User: The target is a YopX protein domain-containing protein, possibly just one domain of it: MGVRRSDYLIIGYDIGYDQYHPDKYDEFEELNEIKEEGKLTYLIDFMNGEYFFVGEIIKCDEEGINGFGTVCLEEHSYEFIDSRMRVKRYIKEKFGMKNVLPRLYLINHFS

The starting binder is a nanobody: QVQLQESGGGLVQPGGSLRLSCAASGSDFDDNPMGWYRQAPGKQREQVATIGDDGSTNYADSVKGRFTISRDNAKNTVYLQMNSLKPEDTAVYYCNALYLDENDKPRSSWGQGTQVTVSS

Folding the sequences together gives this model.
């Protein structure tokens, strides 16, 4: 039985695994299925129940096939700031959470 | 839309101090990165100081140690405390805000400007 690892570089925020409700799976599926650069996604730790990230994908490597190559990010670039603003707006509107501060995360996601 | 109104400009002697204020309306202020820019006659507008939604600040080298940007999210206001003023600080000072429009596109809003004159 193989454990699969996919790697993500996101600008995002861990809203907490307790925000996931299995009886409402369809409500989460739309973003949970999106795994492409520049898109808002959910990364939900179904294996261990440790996190529920909401964020915009900078890089992704599904099942560790391709790698990221070289990534250079300016912490205060307009692209970084704009992404943070969009993620904050989404979290506020969808989950009612204010004063969150999305950050850059490298996530080794096991499934 | 974000609307911005500056105040606090005026005439001051070299070595003096002024505090500029910029009141914002029409958006979620807490989420808006803010900044102060200035333009002297015959010059291009230049960044003076910025403050992010995370509270991080950045300053032009020419004002480091003399100017302090701050924000009061309860009052929807950003400030520029200007100390040890020099004649070369003479300019119109503009407030700037970054915001997302209704389509999640980044936009910039500018105030009308407030004149600062440093002269003997």
């Amino acid at each position: 039985m193989g454990v699969r690892r996919s790697d993500y570089l996101i600008i995002g925020y861990d809203i907490g695994y307790d925000q996931y409700h299995p009886d409402k799976y369809d409500e989460f599926e739309e973003l949970n299925e999106i795994k492409e650069e520049g898109k808002l996604t959910y990364l939900i730790d179904f294996m261990n129940g440790e996190y529920f990230f909401v964020g915009e994908i900078i890089k992704c490597d599904e099942e560790g096939i391709n790698g990221f190559g070289t990534v250079c990010l300016e912490e205060h670039s307009y692209e970084f700031i704009d992404s943070r603003m969009r993620v904050k707006r989404y979290i506020k509107e969808k989950f009612g959470m204010k004063n969150v501060l999305p950050r850059l995360y490298l996530i080794n996601h096991f499934s | 839309q974000v609307q911005l109104q500056e105040s606090g400009g005026g005439l001051v002697q070299p070595g003096g101090s002024l505090r500029l204020s910029c009141a914002a309306s029409g958006s979620d202020f807490d989420d808006n990165p803010m900044g102060w820019y200035r333009q002297a006659p015959g010059k291009q507008r230049e960044q003076v100081a910025t403050i992010g939604d995370d509270g991080s600040t950045n300053y032009a080298d020419s004002v480091k140690g003399r100017f302090t940007i701050s924000r009061d999210n309860a009052k929807n206001t950003v400030y520029l405390q200007m100390n040890s003023l020099k004649p070369e600080d003479t300019a119109v000072y503009y407030c700037n805000a970054l915001y997302l429009d209704e389509n999640d596109k980044p936009r910039s809003s500018w105030g009308q400007g407030t004149q600062v004159t440093v002269s003997s």

Where do they meet?

Reply: The site is mostly helical. Structures and binding outcomes here all come from computed models of the complex, not from measurements. Numbering runs sequentially along each chain.

Binder D28 and D31 in CDR1 and D53 and D54 in CDR2 form salt bridges with a basic patch made of target R84, K88 and K92. In CDR3, binder L100 rests against target M85, R86 and R89.

User: What does P106R in CDR3 do?

Reply: This candidate is predicted to bind more tightly. Proline simply lies against target D82, whereas arginine keeps that contact, adds a salt bridge to it and reaches target Y78. A long, positive side chain seems to suit this pairing of an acid and an aromatic ring. P106R enters the parent sequence.

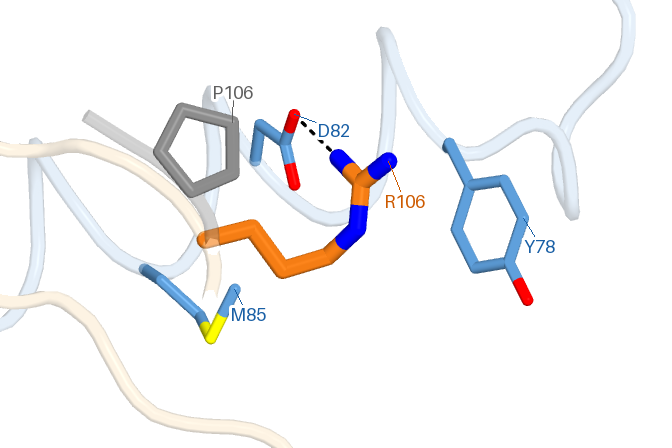
Binder P106R with target Y78, D82 and M85, showing the old side chain in gray, the new in orange and target residues in blue. Here and below, any dashes link polar atoms that lie close in one sampled model; a bond that most other predictions lack is treated as absent in the text.

User: And S56T in CDR2 with R106Y?

Reply: Predicted binding is far weaker, so the parent sequence stays. Binder S56 only grazes target H76, while R106 pairs with target D82. Tyrosine cannot supply that charge, a possible cause, but the candidate has no reliable placement from which to read new contacts.

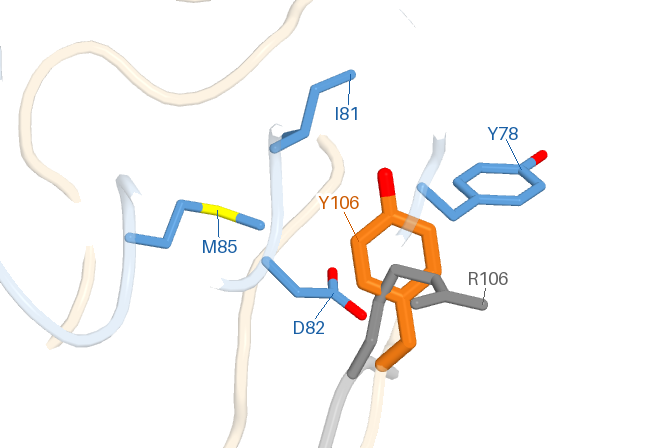
Binder R106Y with target Y78, I81, D82 and M85.

User: What about D31N, D54S and R106K?

Reply: That is a much poorer predicted binder, and its position on the target is uncertain. Lysine stays positive, but the other changes remove the charges that pair binder D31 with target K88 and K92, and binder D54 with target R84. Their separate effects are unknown.

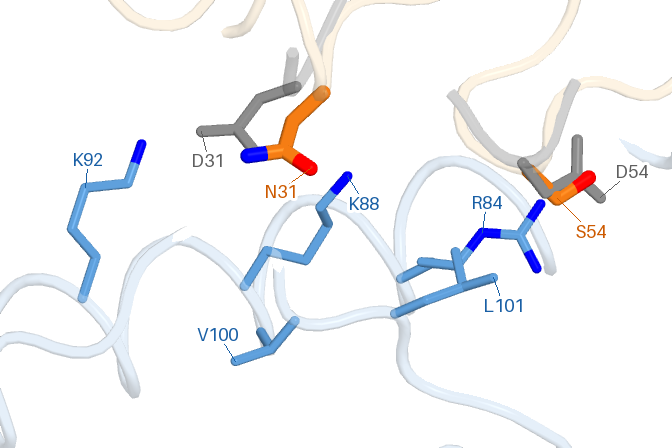
Binder D31N and D54S overlaid on the parent pose, with target R84, K88, K92 and L101.

User: How do D54Y, D101Y and R106E fare?

Reply: The candidate is predicted to bind far more weakly, with no dependable arrangement of the complex. Binder D101 in CDR3 makes a backbone hydrogen bond to target R89 in the parent sequence. Glutamate at 106 may repel target D82, and tyrosine at 54 cannot form a salt bridge with target R84.

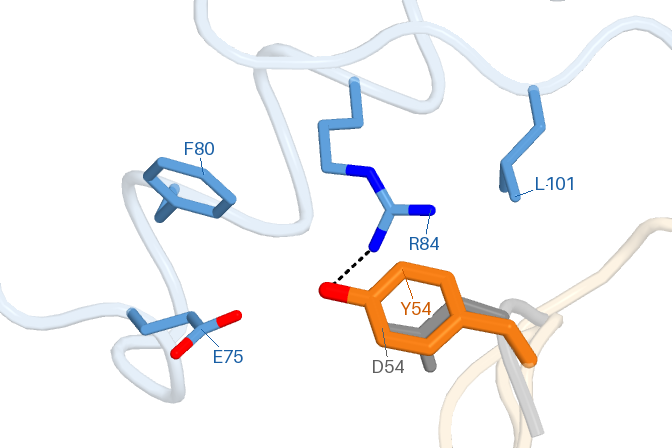
Binder D54Y with target E75, F80, R84 and L101.

User: What happens with R106I alone?

Reply: Predicted binding is weaker. Isoleucine still sits against target Y78 and D82, but the salt bridge is gone. This isolated change suggests that arginine's charge contributes beyond its bulk.

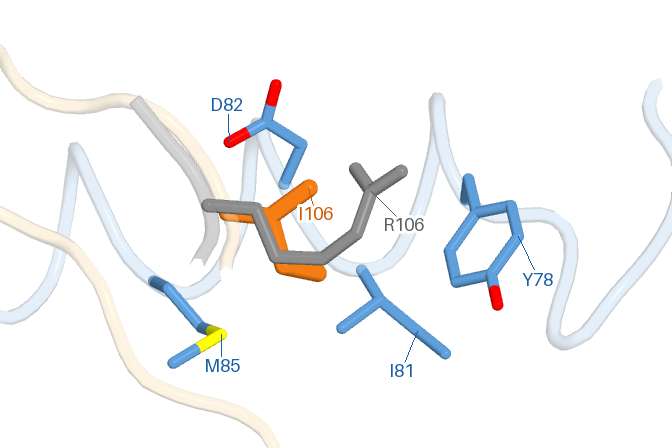
Binder R106I with target Y78, I81, D82 and M85.

User: And D104E with R106Q, both in CDR3?

Reply: They make a far poorer predicted binder. Binder D104 leans on target R86 and forms a salt bridge with R89, whereas the longer glutamate only skims them. Glutamine at 106 keeps target Y78 but loses D82. Loosening both places probably explains the drop, and R106 stays.

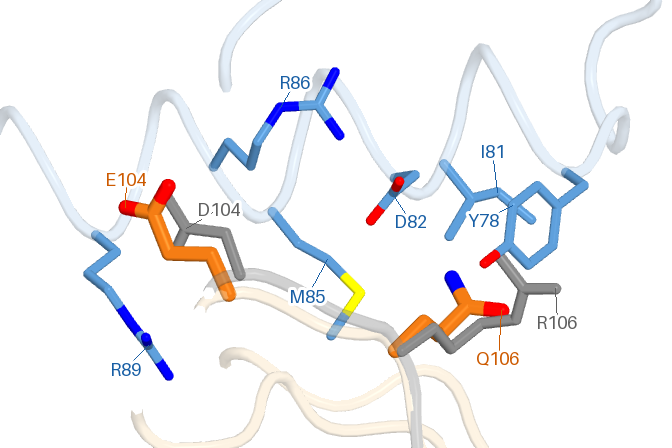
Binder R106Q and D104E with target Y78, D82, R86 and R89.

User: What of D30E, D54T and S108E, one in each CDR?

Reply: Predicted binding is about the same, and the parent sequence is kept. Binder position 30 trades a backbone hydrogen bond to target K88 for faint contact with K88 and N99. Binder T54 only brushes target R84 and L101, and binder E108 just reaches target Y78. The salt bridge from position 54 appears dispensable, unless the other changes compensate.

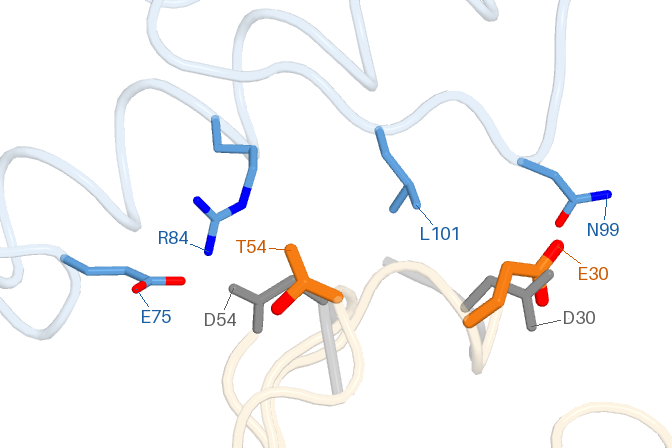
Binder D54T and D30E with target E75, R84, N99 and L101.

User: How about D53F with D54R?

Reply: This pair is predicted to bind much more weakly, and no trustworthy pose emerges. Binder D53 normally pairs with target R84 and K88. Removing both acids and bringing a positive charge toward that basic patch plausibly turns attraction into repulsion.

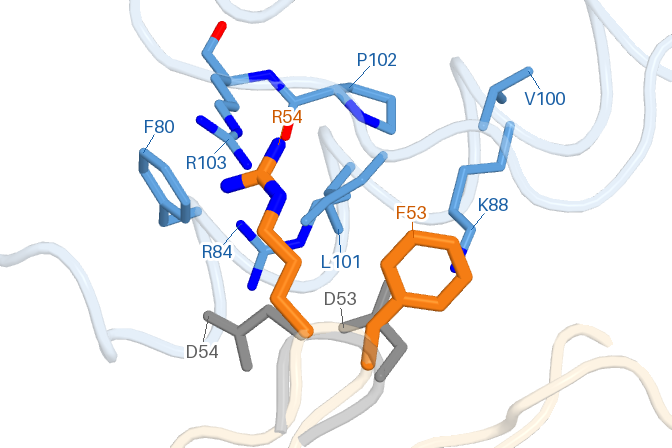
Binder D53F and D54R overlaid on the parent pose, with target R84, K88, L101 and R103.

User: And D28F, D53N and D54Q?

Reply: Predicted binding is far weaker, with the new contacts unresolved. The amides at 53 and 54 remain polar but lack charge, and phenylalanine cannot replace binder D28's salt bridge to target K92. Polarity alone may not satisfy this patch.

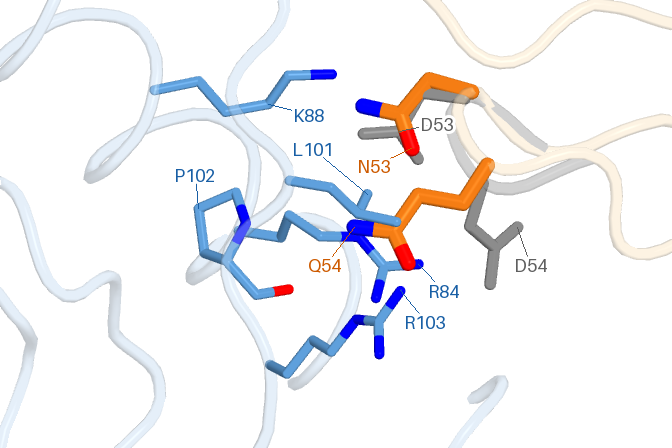
Binder D53N and D54Q overlaid on the parent pose, with target R84, K88 and L101.

User: What do D30S, D31I and D53F give?

Reply: A much poorer predicted binder that cannot be placed with confidence. Binder D31 and D53 both pair with target K88 in the parent sequence, so stripping their charges is a likely cause, though no change is isolated.

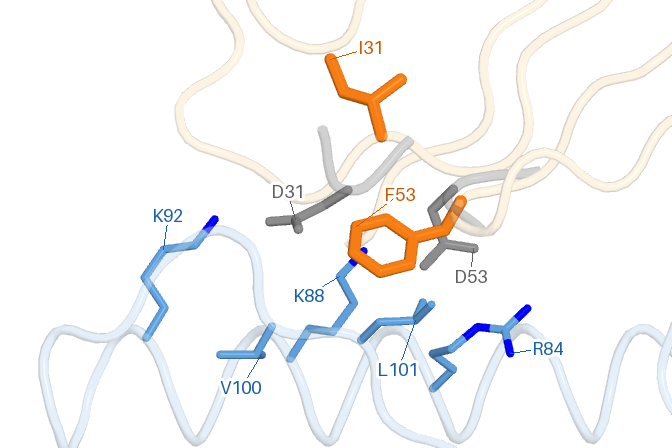
Binder D53F and D31I overlaid on the parent pose, with target R84, K88 and K92.

User: What about S56T with D104W?

Reply: This is a better predicted binder, and both changes join the parent sequence. Threonine makes fuller contact with target H76. Tryptophan gives up the salt bridge to target R89 but spreads across R86, R89 and Y90, while binder L100 loses its backbone hydrogen bond to R89. A broad ring suits arginine and tyrosine surfaces, so added packing may outweigh those losses, though either change could be responsible.

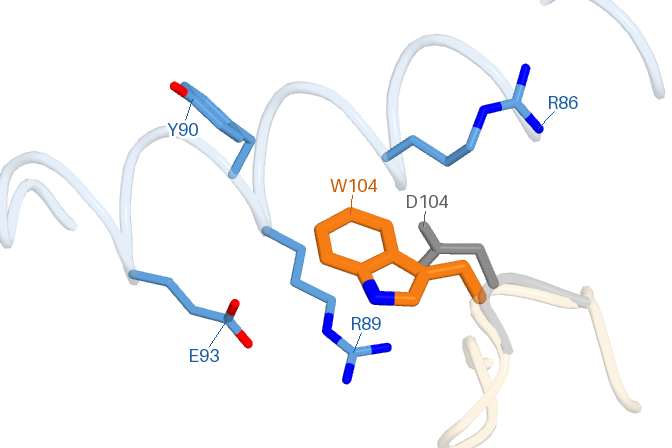
Binder D104W with target R86, R89, Y90 and E93.

User: And L100P alone?

Reply: It is predicted to bind far more weakly, without a credible pose. Leucine covers target M85, R86 and R89. Proline has less reach and constrains the backbone, so it may both remove packing and distort CDR3.

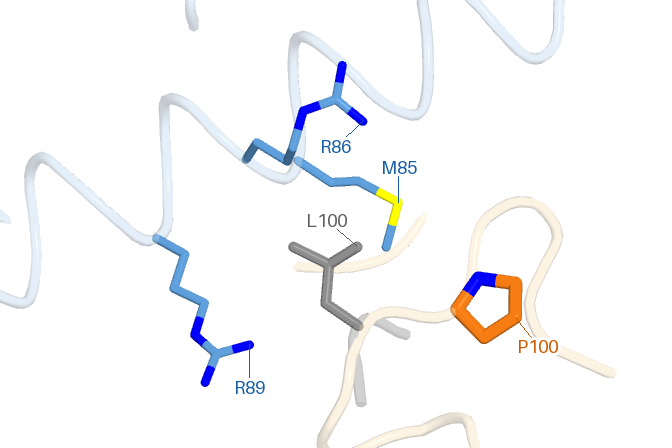
Binder L100P overlaid on the parent pose, with target M85, R86 and R89.

User: How does L100K with W104N do?

Reply: Predicted binding is much weaker, and the binder's placement is unclear. Lysine would bring positive charge near target R86 and R89, while asparagine lacks tryptophan's broad face. Either could undermine the CDR3 contacts.

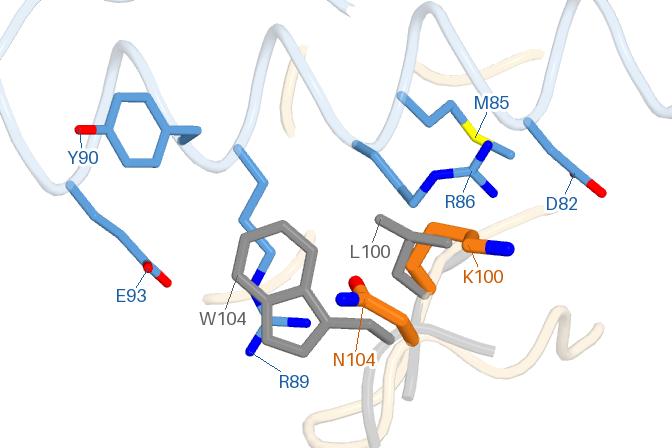
Binder L100K and W104N with target M85, R86, R89 and Y90.

User: What comes of D28T, L100G and E102N?

Reply: The result is a far poorer predicted binder. Threonine loses target K92, glycine replaces leucine's packing with just a backbone hydrogen bond to target R89, and CDR3 position 102 still only grazes R89. The binder shifts: its D30 takes over target K92 from D31, its D53 meets target M85, and its W104 leaves target Y90. These new contacts apparently cannot cover the losses.

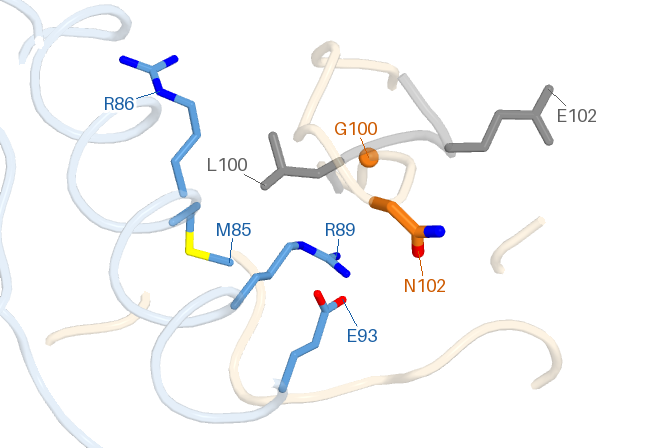
Binder L100G and E102N with target M85, R86, R89 and E93.

User: And D53E, E102D and W104F?

Reply: This candidate is predicted to bind much more weakly, although each change is conservative. Binder E53 keeps target R84 but loses K88, binder F104 misses target Y90, and position 102 remains marginal. Binder D54 and T56 also lose their close fit against target R84 and H76, respectively. Exact size and reach seem to matter.

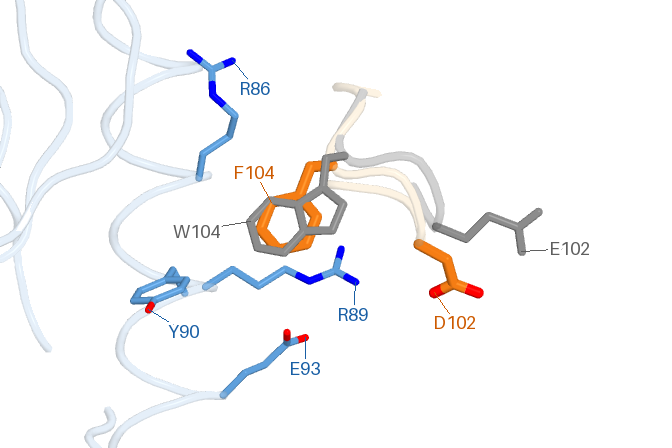
Binder W104F and E102D with target R86, R89, Y90 and E93.

User: What about D30E, G52L and D54S?

Reply: Predicted binding is stronger, and all three are carried forward. In CDR2, glycine 52 has no lasting contact, whereas leucine nestles against target E75, H76 and I81. Serine 54 gives up target R84, keeps L101 and hydrogen-bonds to E75, an acid that may favor a hydroxyl neighbor over another acid. Position 30 stays peripheral.

Elsewhere, binder T56 gains a hydrogen bond to target E75, binder L100 regains its backbone bond to target R89, and target M85 meets binder R106 while losing binder P33. The leucine is a plausible contributor, but is never tested alone.

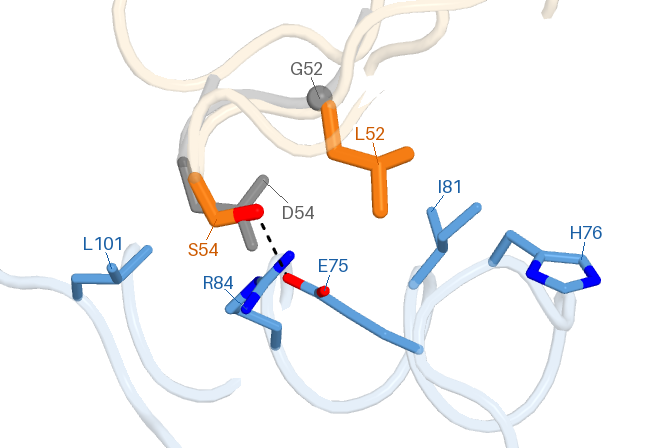
Binder D54S and G52L with target E75, H76, I81, R84 and L101.

User: Which candidate is best overall?

Reply: That one, carrying D30E, G52L, D54S, S56T, D104W and P106R. It is predicted to bind far more tightly than the start, with a confidently modelled interface: QVQLQESGGGLVQPGGSLRLSCAASGSDFEDNPMGWYRQAPGKQREQVATILDSGTTNYADSVKGRFTISRDNAKNTVYLQMNSLKPEDTAVYYCNALYLDENWKRRSSWGQGTQVTVSS

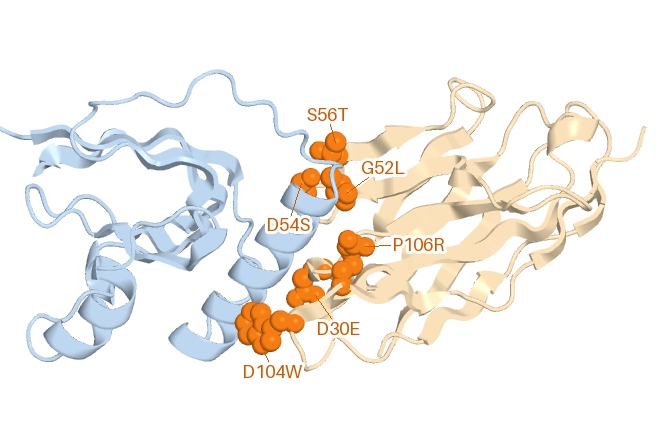
The whole final complex, with the target pale blue, the binder pale orange and side chains that differ from the start as orange spheres.

User: What does this target want from a binder?

Reply: The predictions favor aspartates at binder 28, 31 and 53, facing target R84, K88 and K92. Nearby, they favor leucine at 52 and small hydroxyl side chains at 54 and 56 around target E75. These preferences all come from combined changes.

In CDR3, they favor leucine at 100 against target M85, R86 and R89, and arginine at 106 beside target Y78 and D82, both supported by single changes. Tryptophan at 104 extends the contact to target Y90.

They argue against removing several acids facing the basic patch, replacing binder L100 with proline, glycine or lysine, or giving up the positive charge at 106.